User: The target is small ribosomal subunit protein bS6 from Opitutae bacterium.

Target sequence: MSKRNYKATMVLDPRGNEGGSDEFISQMSDVIRSVDGEVKKVENLGPQDFARKSSSNLSNGVYFQFDIEADPMLPSRLLEKLSLEKKLDRIVVERL

Starting nanobody, numbered sequentially: EVQLVESGGGLVEAGGSLRLSCVASGLTSNISRLAWFRQVPGQEREFVSHIDAGTGKPYYADSVKGRFTISRDNAKNAMYLQMNELKPDDTAVYYCAARQLYQGNPDTWILKFFWGQGTQVTVSS

Modelled complex:
Amino acid sequence: MSKRNYKATMVLDPRGNEGGSDEFISQMSDVIRSVDGEVKKVENLGPQDFARKSSSNLSNGVYFQFDIEADPMLPSRLLEKLSLEKKLDRIVVERL
Amino acid sequence: EVQLVESGGGLVEAGGSLRLSCVASGLTSNISRLAWFRQVPGQEREFVSHIDAGTGKPYYADSVKGRFTISRDNAKNAMYLQMNELKPDDTAVYYCAARQLYQGNPDTWILKFFWGQGTQVTVSS
């Protein structure tokens, strides 16, 4: 099974989510592992202003980046597993 | 850009009914799932219901199952929540949410979430 490297950037919507950054990182790391992703690195990039407001009138979000090693099915499995209940603004997965 | 506008909230007595609407405007291709959430001030947003945009398959939180019905009209980019047998505990601001899944290129997968501004539902005893 060939392994690939991915970078997942997750933008947290702060308005309805009062959990701490460590809790979010733990929850997302567990989700990544549940779809057979190996978390190699996690960075909390903190709050960042959007160049434009999102379609939800959000002007900023908290950015996290995960370096992941996994098989080629990781992006589809991860994105399907993530639901609106996680209160994320967006997720971008890039193959490195 | 996609914008979601909720309507249909209001004041109703316990046991009554309301129908919420959520209309998406802007470019709405690749919307895969539509959802309702609610929030009481000082608490986190609570999941209420979602519907798969392609299949129409609904899912409900246990607290509203059997009383609420979600439906959609893909031609109008609209979603509805029929709320029956309302209880004071249903009082909240109700938010429409959507998720859009697409690829910018073969090596990039993007999932975006969109939220409306909310509509107040108040259920009096």

Model: The structures and binding effects described here are computed predictions, not measurements.

User: The first trial changes the binder's CDR3: D to E at position 107 and L to I at position 111. What happens?

Model: Predicted binding is weaker, so the start remains the running best. D107 forms a salt bridge with target R95, while L111 rests against target L79 and I91. The variant has no reliable pose, leaving it unclear which change matters.

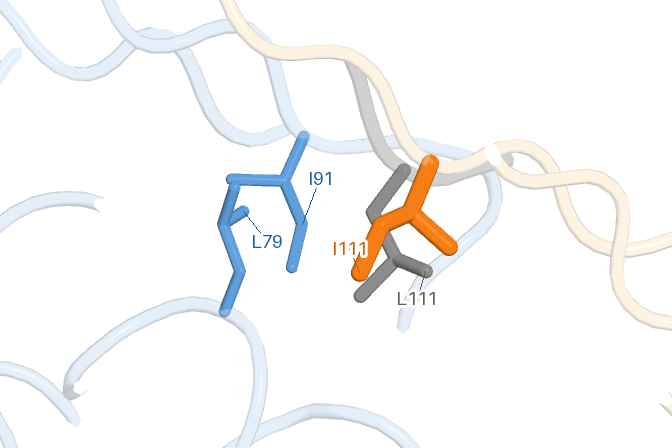
L to I at position 111 beside target L79 and I91, with the old side chain gray, the new one orange and target residues blue. Dashes in these pictures mark polar contacts in a single prediction; the text follows the consensus of the predictions, so the two can differ.

User: What about A to E at position 97, L to V at 111, F to H at 113 and F to K at 114, all in CDR3?

Model: This ranks far lower. Originally, A97 makes no lasting contact, F113 lies against target S83, L84, L88 and D89, and F114 touches target S55. Smaller or more polar replacements may weaken the packing, but no dependable pose emerges.

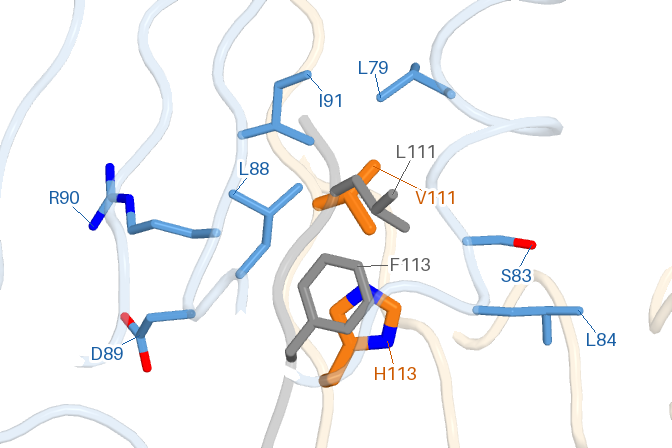
F to H at 113 and L to V at 111, with target L79, L84, D89 and I91.

User: And R to I at position 33 in CDR1, with L to R at 101 in CDR3?

Model: It is a better predicted binder and becomes the running best. Position 33 gives up its salt bridge to target E80 and only grazes target S83 and L84. R101 takes over that bridge, keeps leucine's contact with target L79 and hydrogen-bonds to the target's S76 backbone. Neither change can be credited alone.

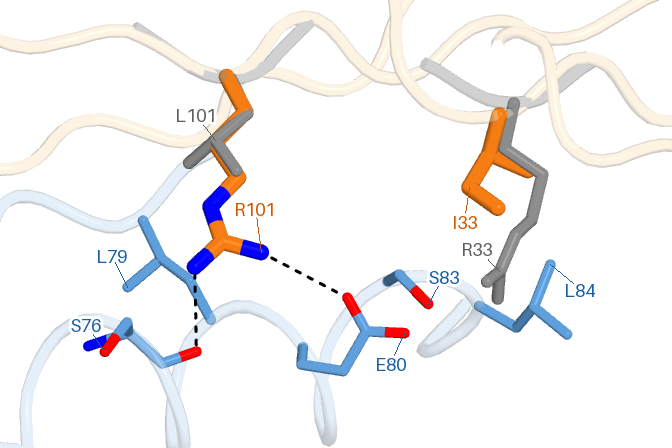
L to R at 101 and R to I at 33, with target S76, L79, E80 and S83.

User: Next, R to W at position 99 in CDR3 and L to M at 111?

Model: Predicted binding is much weaker. R99 hydrogen-bonds to the target backbone at S83 and E85, which tryptophan is less equipped to do, and L111 fits against target L79, L82 and I91. The new pose is too uncertain to interpret.

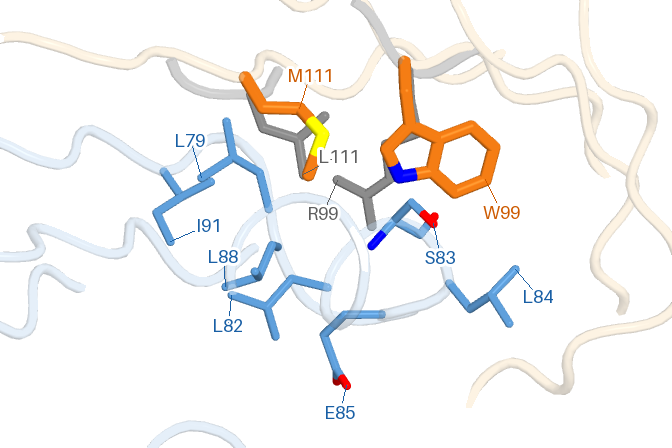
L to M at 111 and R to W at 99, with target L79, S83, E85 and I91.

User: How about A to V at position 35 in CDR1, plus R to S at 101, T to S at 108 and F to Y at 113 in CDR3?

Model: The design ranks far lower. S101 loses all of arginine's contacts, including target L79, a possible cause. Y113 adds a hydrogen bond to the target's L82 backbone, V35 newly brushes target L84, and position 108 remains peripheral.

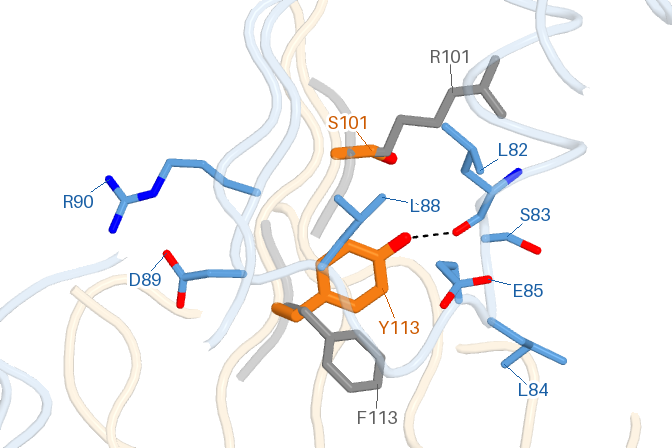
F to Y at 113 and R to S at 101, with target L82, S83, L88 and D89.

User: What of I to L at position 110 in CDR3 and L to F at 111?

Model: That gives a much poorer predicted binder, with no trustworthy pose. I110 normally leans on target V92, and L111 occupies the neighbouring hydrophobic patch. Both replacements are hydrophobic too, so shape may matter.

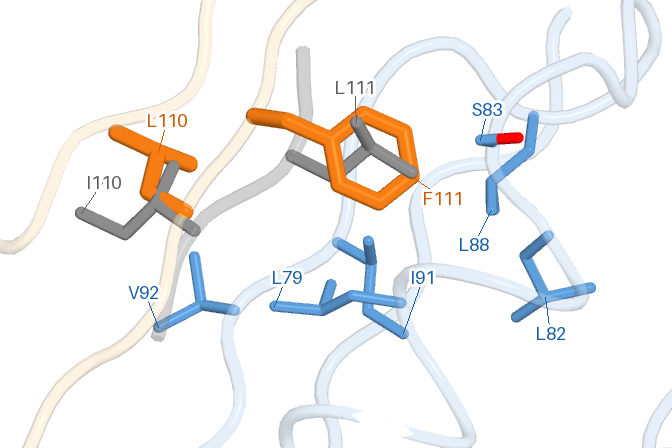
L to F at 111 and I to L at 110, with target L79, L82, I91 and V92.

User: Now S to K at position 32 in CDR1, D to R at 52 in CDR2, and D to R at 107 and K to Q at 112 in CDR3?

Model: Predicted binding is stronger, and all four changes enter the running best. Two previously unengaged positions reach the target: K32 pairs with E80 and touches S83, while R52 meets L84. R107 adds hydrogen bonds to the target backbone at R95 and L96, despite sharing R95's charge. Q112 rests on target R90, plausibly relieving lysine's repulsion. Their separate contributions are unknown.

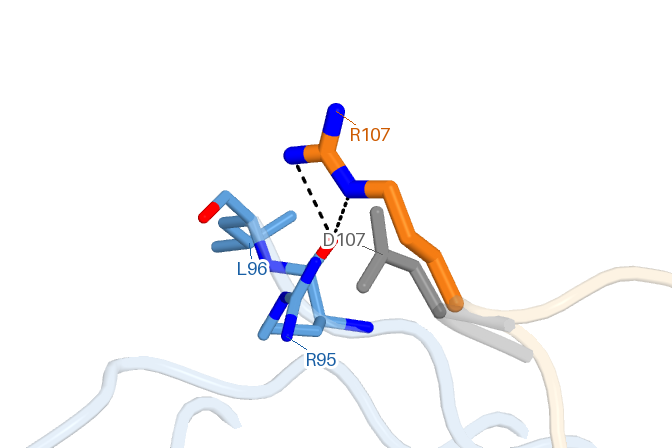
D to R at 107, with target R95 and L96.

User: And R to K at position 101 with L to F at 111?

Model: It ranks far lower. K101 keeps target L79 but loses S76 and E80, and F111 loses target L82. The pose shifts, separating binder K32 from target E80. The ring may fit poorly where leucine sits.

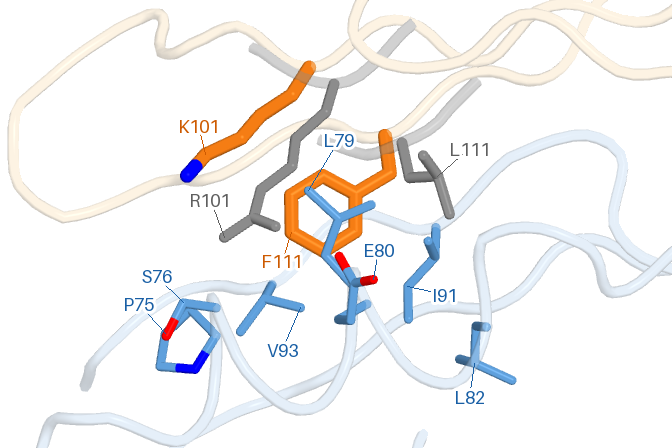
L to F at 111 and R to K at 101, with target L79, E80, L82 and I91.

User: What about I to N at position 110 and F to Y at 114?

Model: Predicted binding is far weaker. N110 still touches target V92, and Y114 reaches target S55, which F114 no longer does. A polar amide may suit valine poorly, though the contacts alone don't explain the drop.

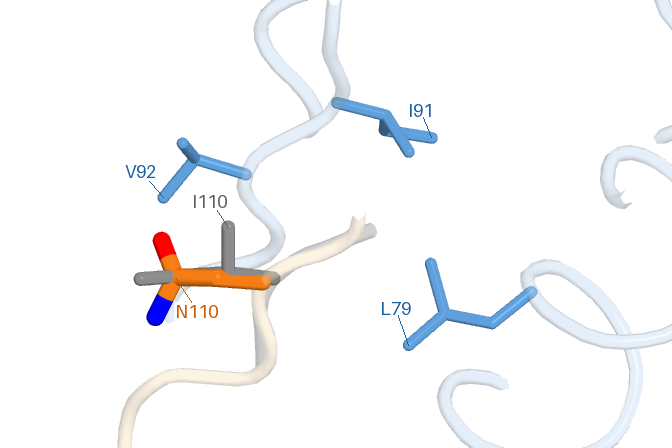
I to N at 110, with target L79, I91 and V92.

User: Then R to Q at position 101 and I to Y at 110?

Model: The ranking is about level, and the running best stays. Q101 retains target L79 without S76 or E80, suggesting that arginine's salt bridge is dispensable here. Y110 covers target V92 as isoleucine does.

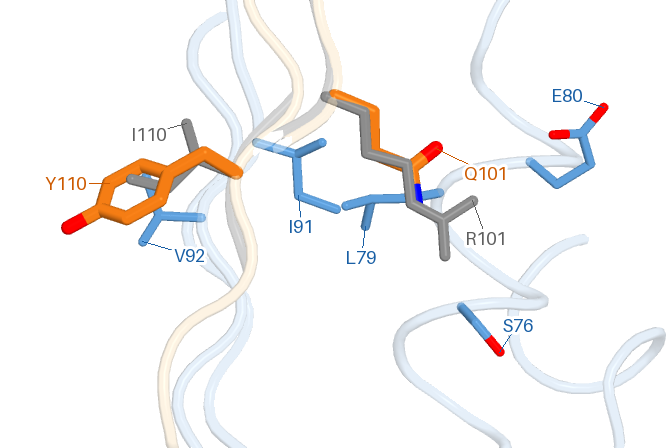
R to Q at 101 and I to Y at 110, with target L79, E80 and V92.

User: How do R to L at position 101 and L to E at 111 fare?

Model: They make a far poorer predicted binder. L101 only skims target L79. E111 keeps the backbone hydrogen bond to target I91 but loses packing against it and L82. Placing a charge on this hydrophobic patch is probably costly.

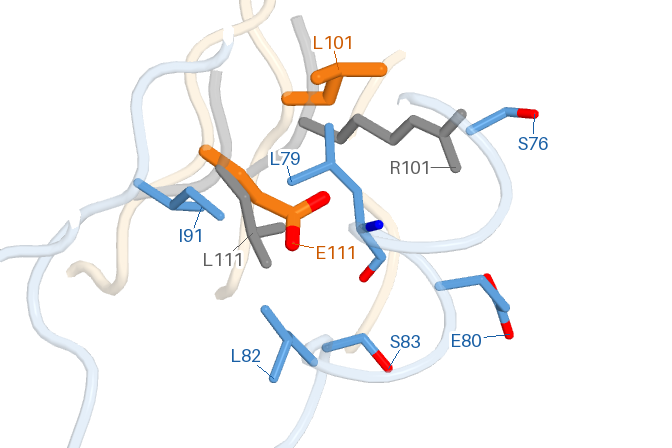
L to E at 111 and R to L at 101, with target L79, E80, L82 and I91.

User: And R to H at position 101 with F to W at 114?

Model: Predicted binding is essentially unchanged, so neither is kept. Histidine preserves the contact with target L79 while giving up S76 and E80. Neither ring at 114 steadily touches the target.

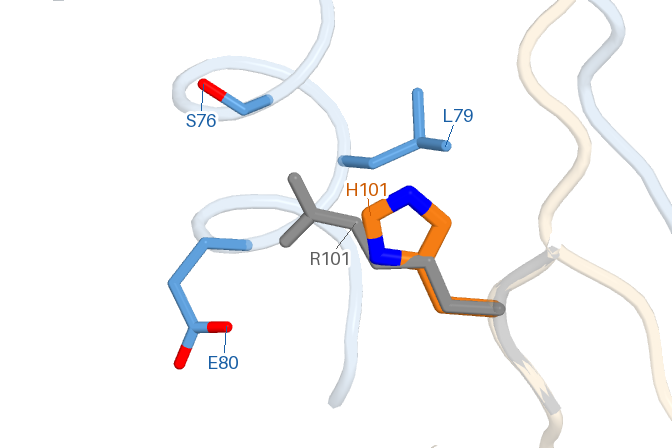
R to H at 101, with target S76, L79 and E80.

User: What about P to T at position 58 in CDR2, with R to L at 99, N to G at 105 and I to V at 110 in CDR3?

Model: This ranks lower. R99 hydrogen-bonds to the target backbone at L82, S83, E85 and L88, whereas leucine merely touches S83, and the pose moves. V110 still meets target V92. Positions 58 and 105 stay off the interface.

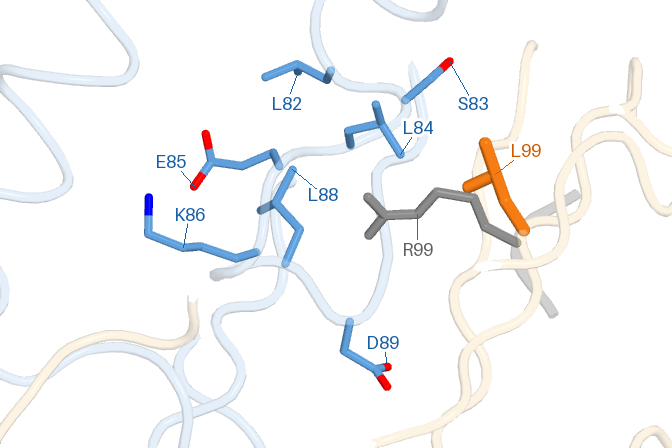
R to L at 99, with target L82, S83, E85 and L88.

User: And just R to L at position 99 and I to V at 110?

Model: Predicted binding is again weaker, so the changes at 58 and 105 aren't needed for a decline. The same hydrogen bonds vanish and the pose shifts. Losing arginine's grip at a target helix end is the likelier cause, though valine may contribute.

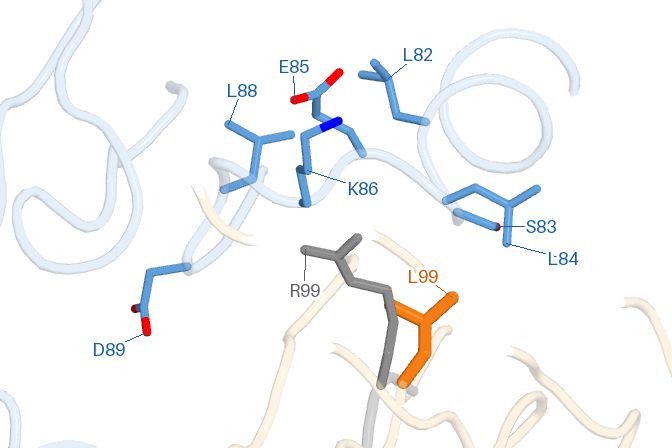
R to L at 99, with target L82, S83, E85 and L88.

User: Next, T to A at position 108 and L to Q at 111?

Model: It is a poorer predicted binder. Position 108 hardly touches the target either way. Q111 gains a hydrogen bond to the target's L79 backbone but stops packing on L82 and I91, apparently a poor trade.

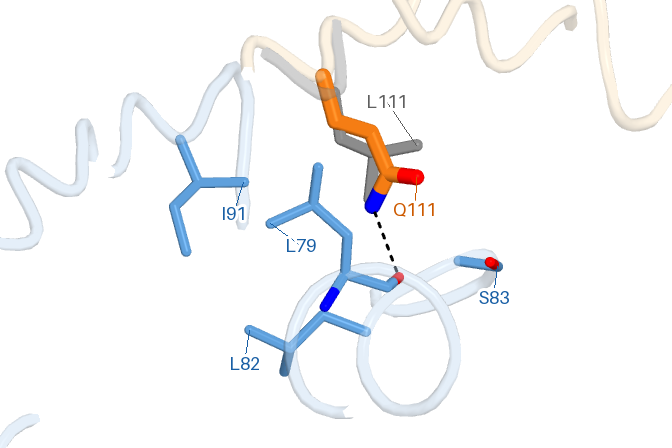
L to Q at 111, with target L79, L82 and I91.

User: What of R to K at position 99, W to F at 109, L to N at 111 and F to R at 113, all in CDR3?

Model: The variant ranks far lower and has no reliable pose. W109 normally spans target Y6, P75, V93 and R95, which a smaller ring may cover less well. But the other changes risk R99's hydrogen bonds, L111's packing and F113's backbone pairing with target D89, so no single cause stands out.

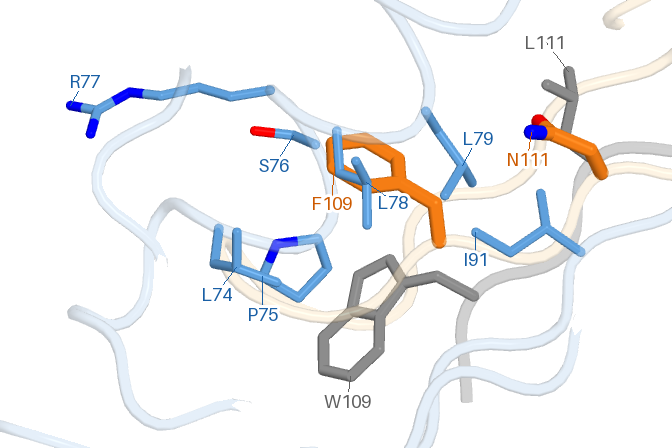
W to F at 109 and L to N at 111, laid onto the earlier design's pose, with target P75, L79 and I91.

User: And R to F at position 101 with Q to R at 103, also in CDR3?

Model: Predicted binding is stronger, making this the running best. F101 drops target S76 and E80 but keeps L79, a natural partner for a hydrophobic ring. Position 103 has no lasting contact before or after, so the contacts don't establish which change helps.

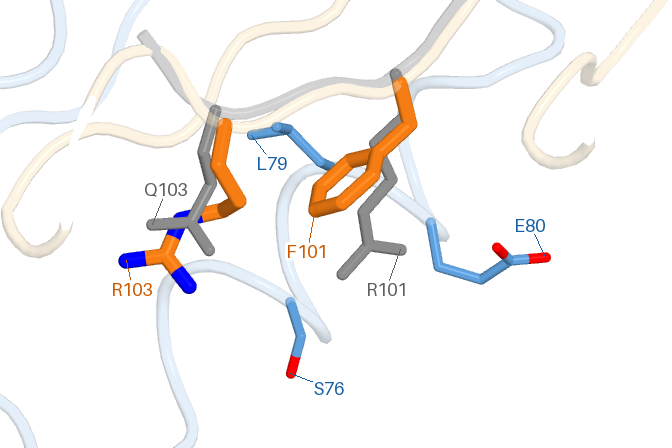
R to F at 101 and Q to R at 103, with target S76, L79 and E80.

User: Which design is best overall, and what does this target want?

Model: That design, which ranks far higher than the start: EVQLVESGGGLVEAGGSLRLSCVASGLTSNIKILAWFRQVPGQEREFVSHIRAGTGKPYYADSVKGRFTISRDNAKNAMYLQMNELKPDDTAVYYCAARQFYRGNPRTWILQFFWGQGTQVTVSS

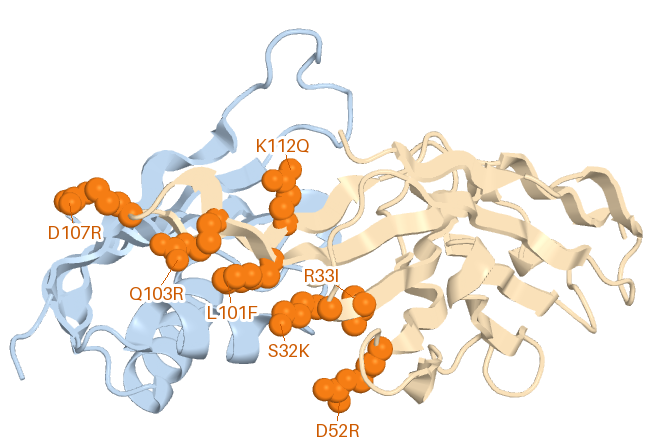
The final complex, with the target pale blue, the binder pale orange and side chains that differ from the start as orange spheres.

The predictions favor a CDR3 that pairs its backbone with the target's edge strand: binder 107, 109, 111 and 113 with target R95, V93, I91 and D89. They favor leucine at 111, against target L79, L82 and I91. Every design replacing it ranks lower, although each has other changes too. Keeping the broad W109 ring, F113 and R99's backbone hydrogen bonds also looks advisable.

Binder position 101 accepts varied side chains that reach target L79, with phenylalanine in the best design, while 110 appears to suit isoleucine or tyrosine over target V92. Around this core, the favored design has binder K32 opposite target E80, R107 beside target R95 and neutral Q112 beside target R90. The predictions argue against polar or reshaped side chains at 111, hydrophobic replacements at 99 and, more tentatively, asparagine at 110 or serine at 101.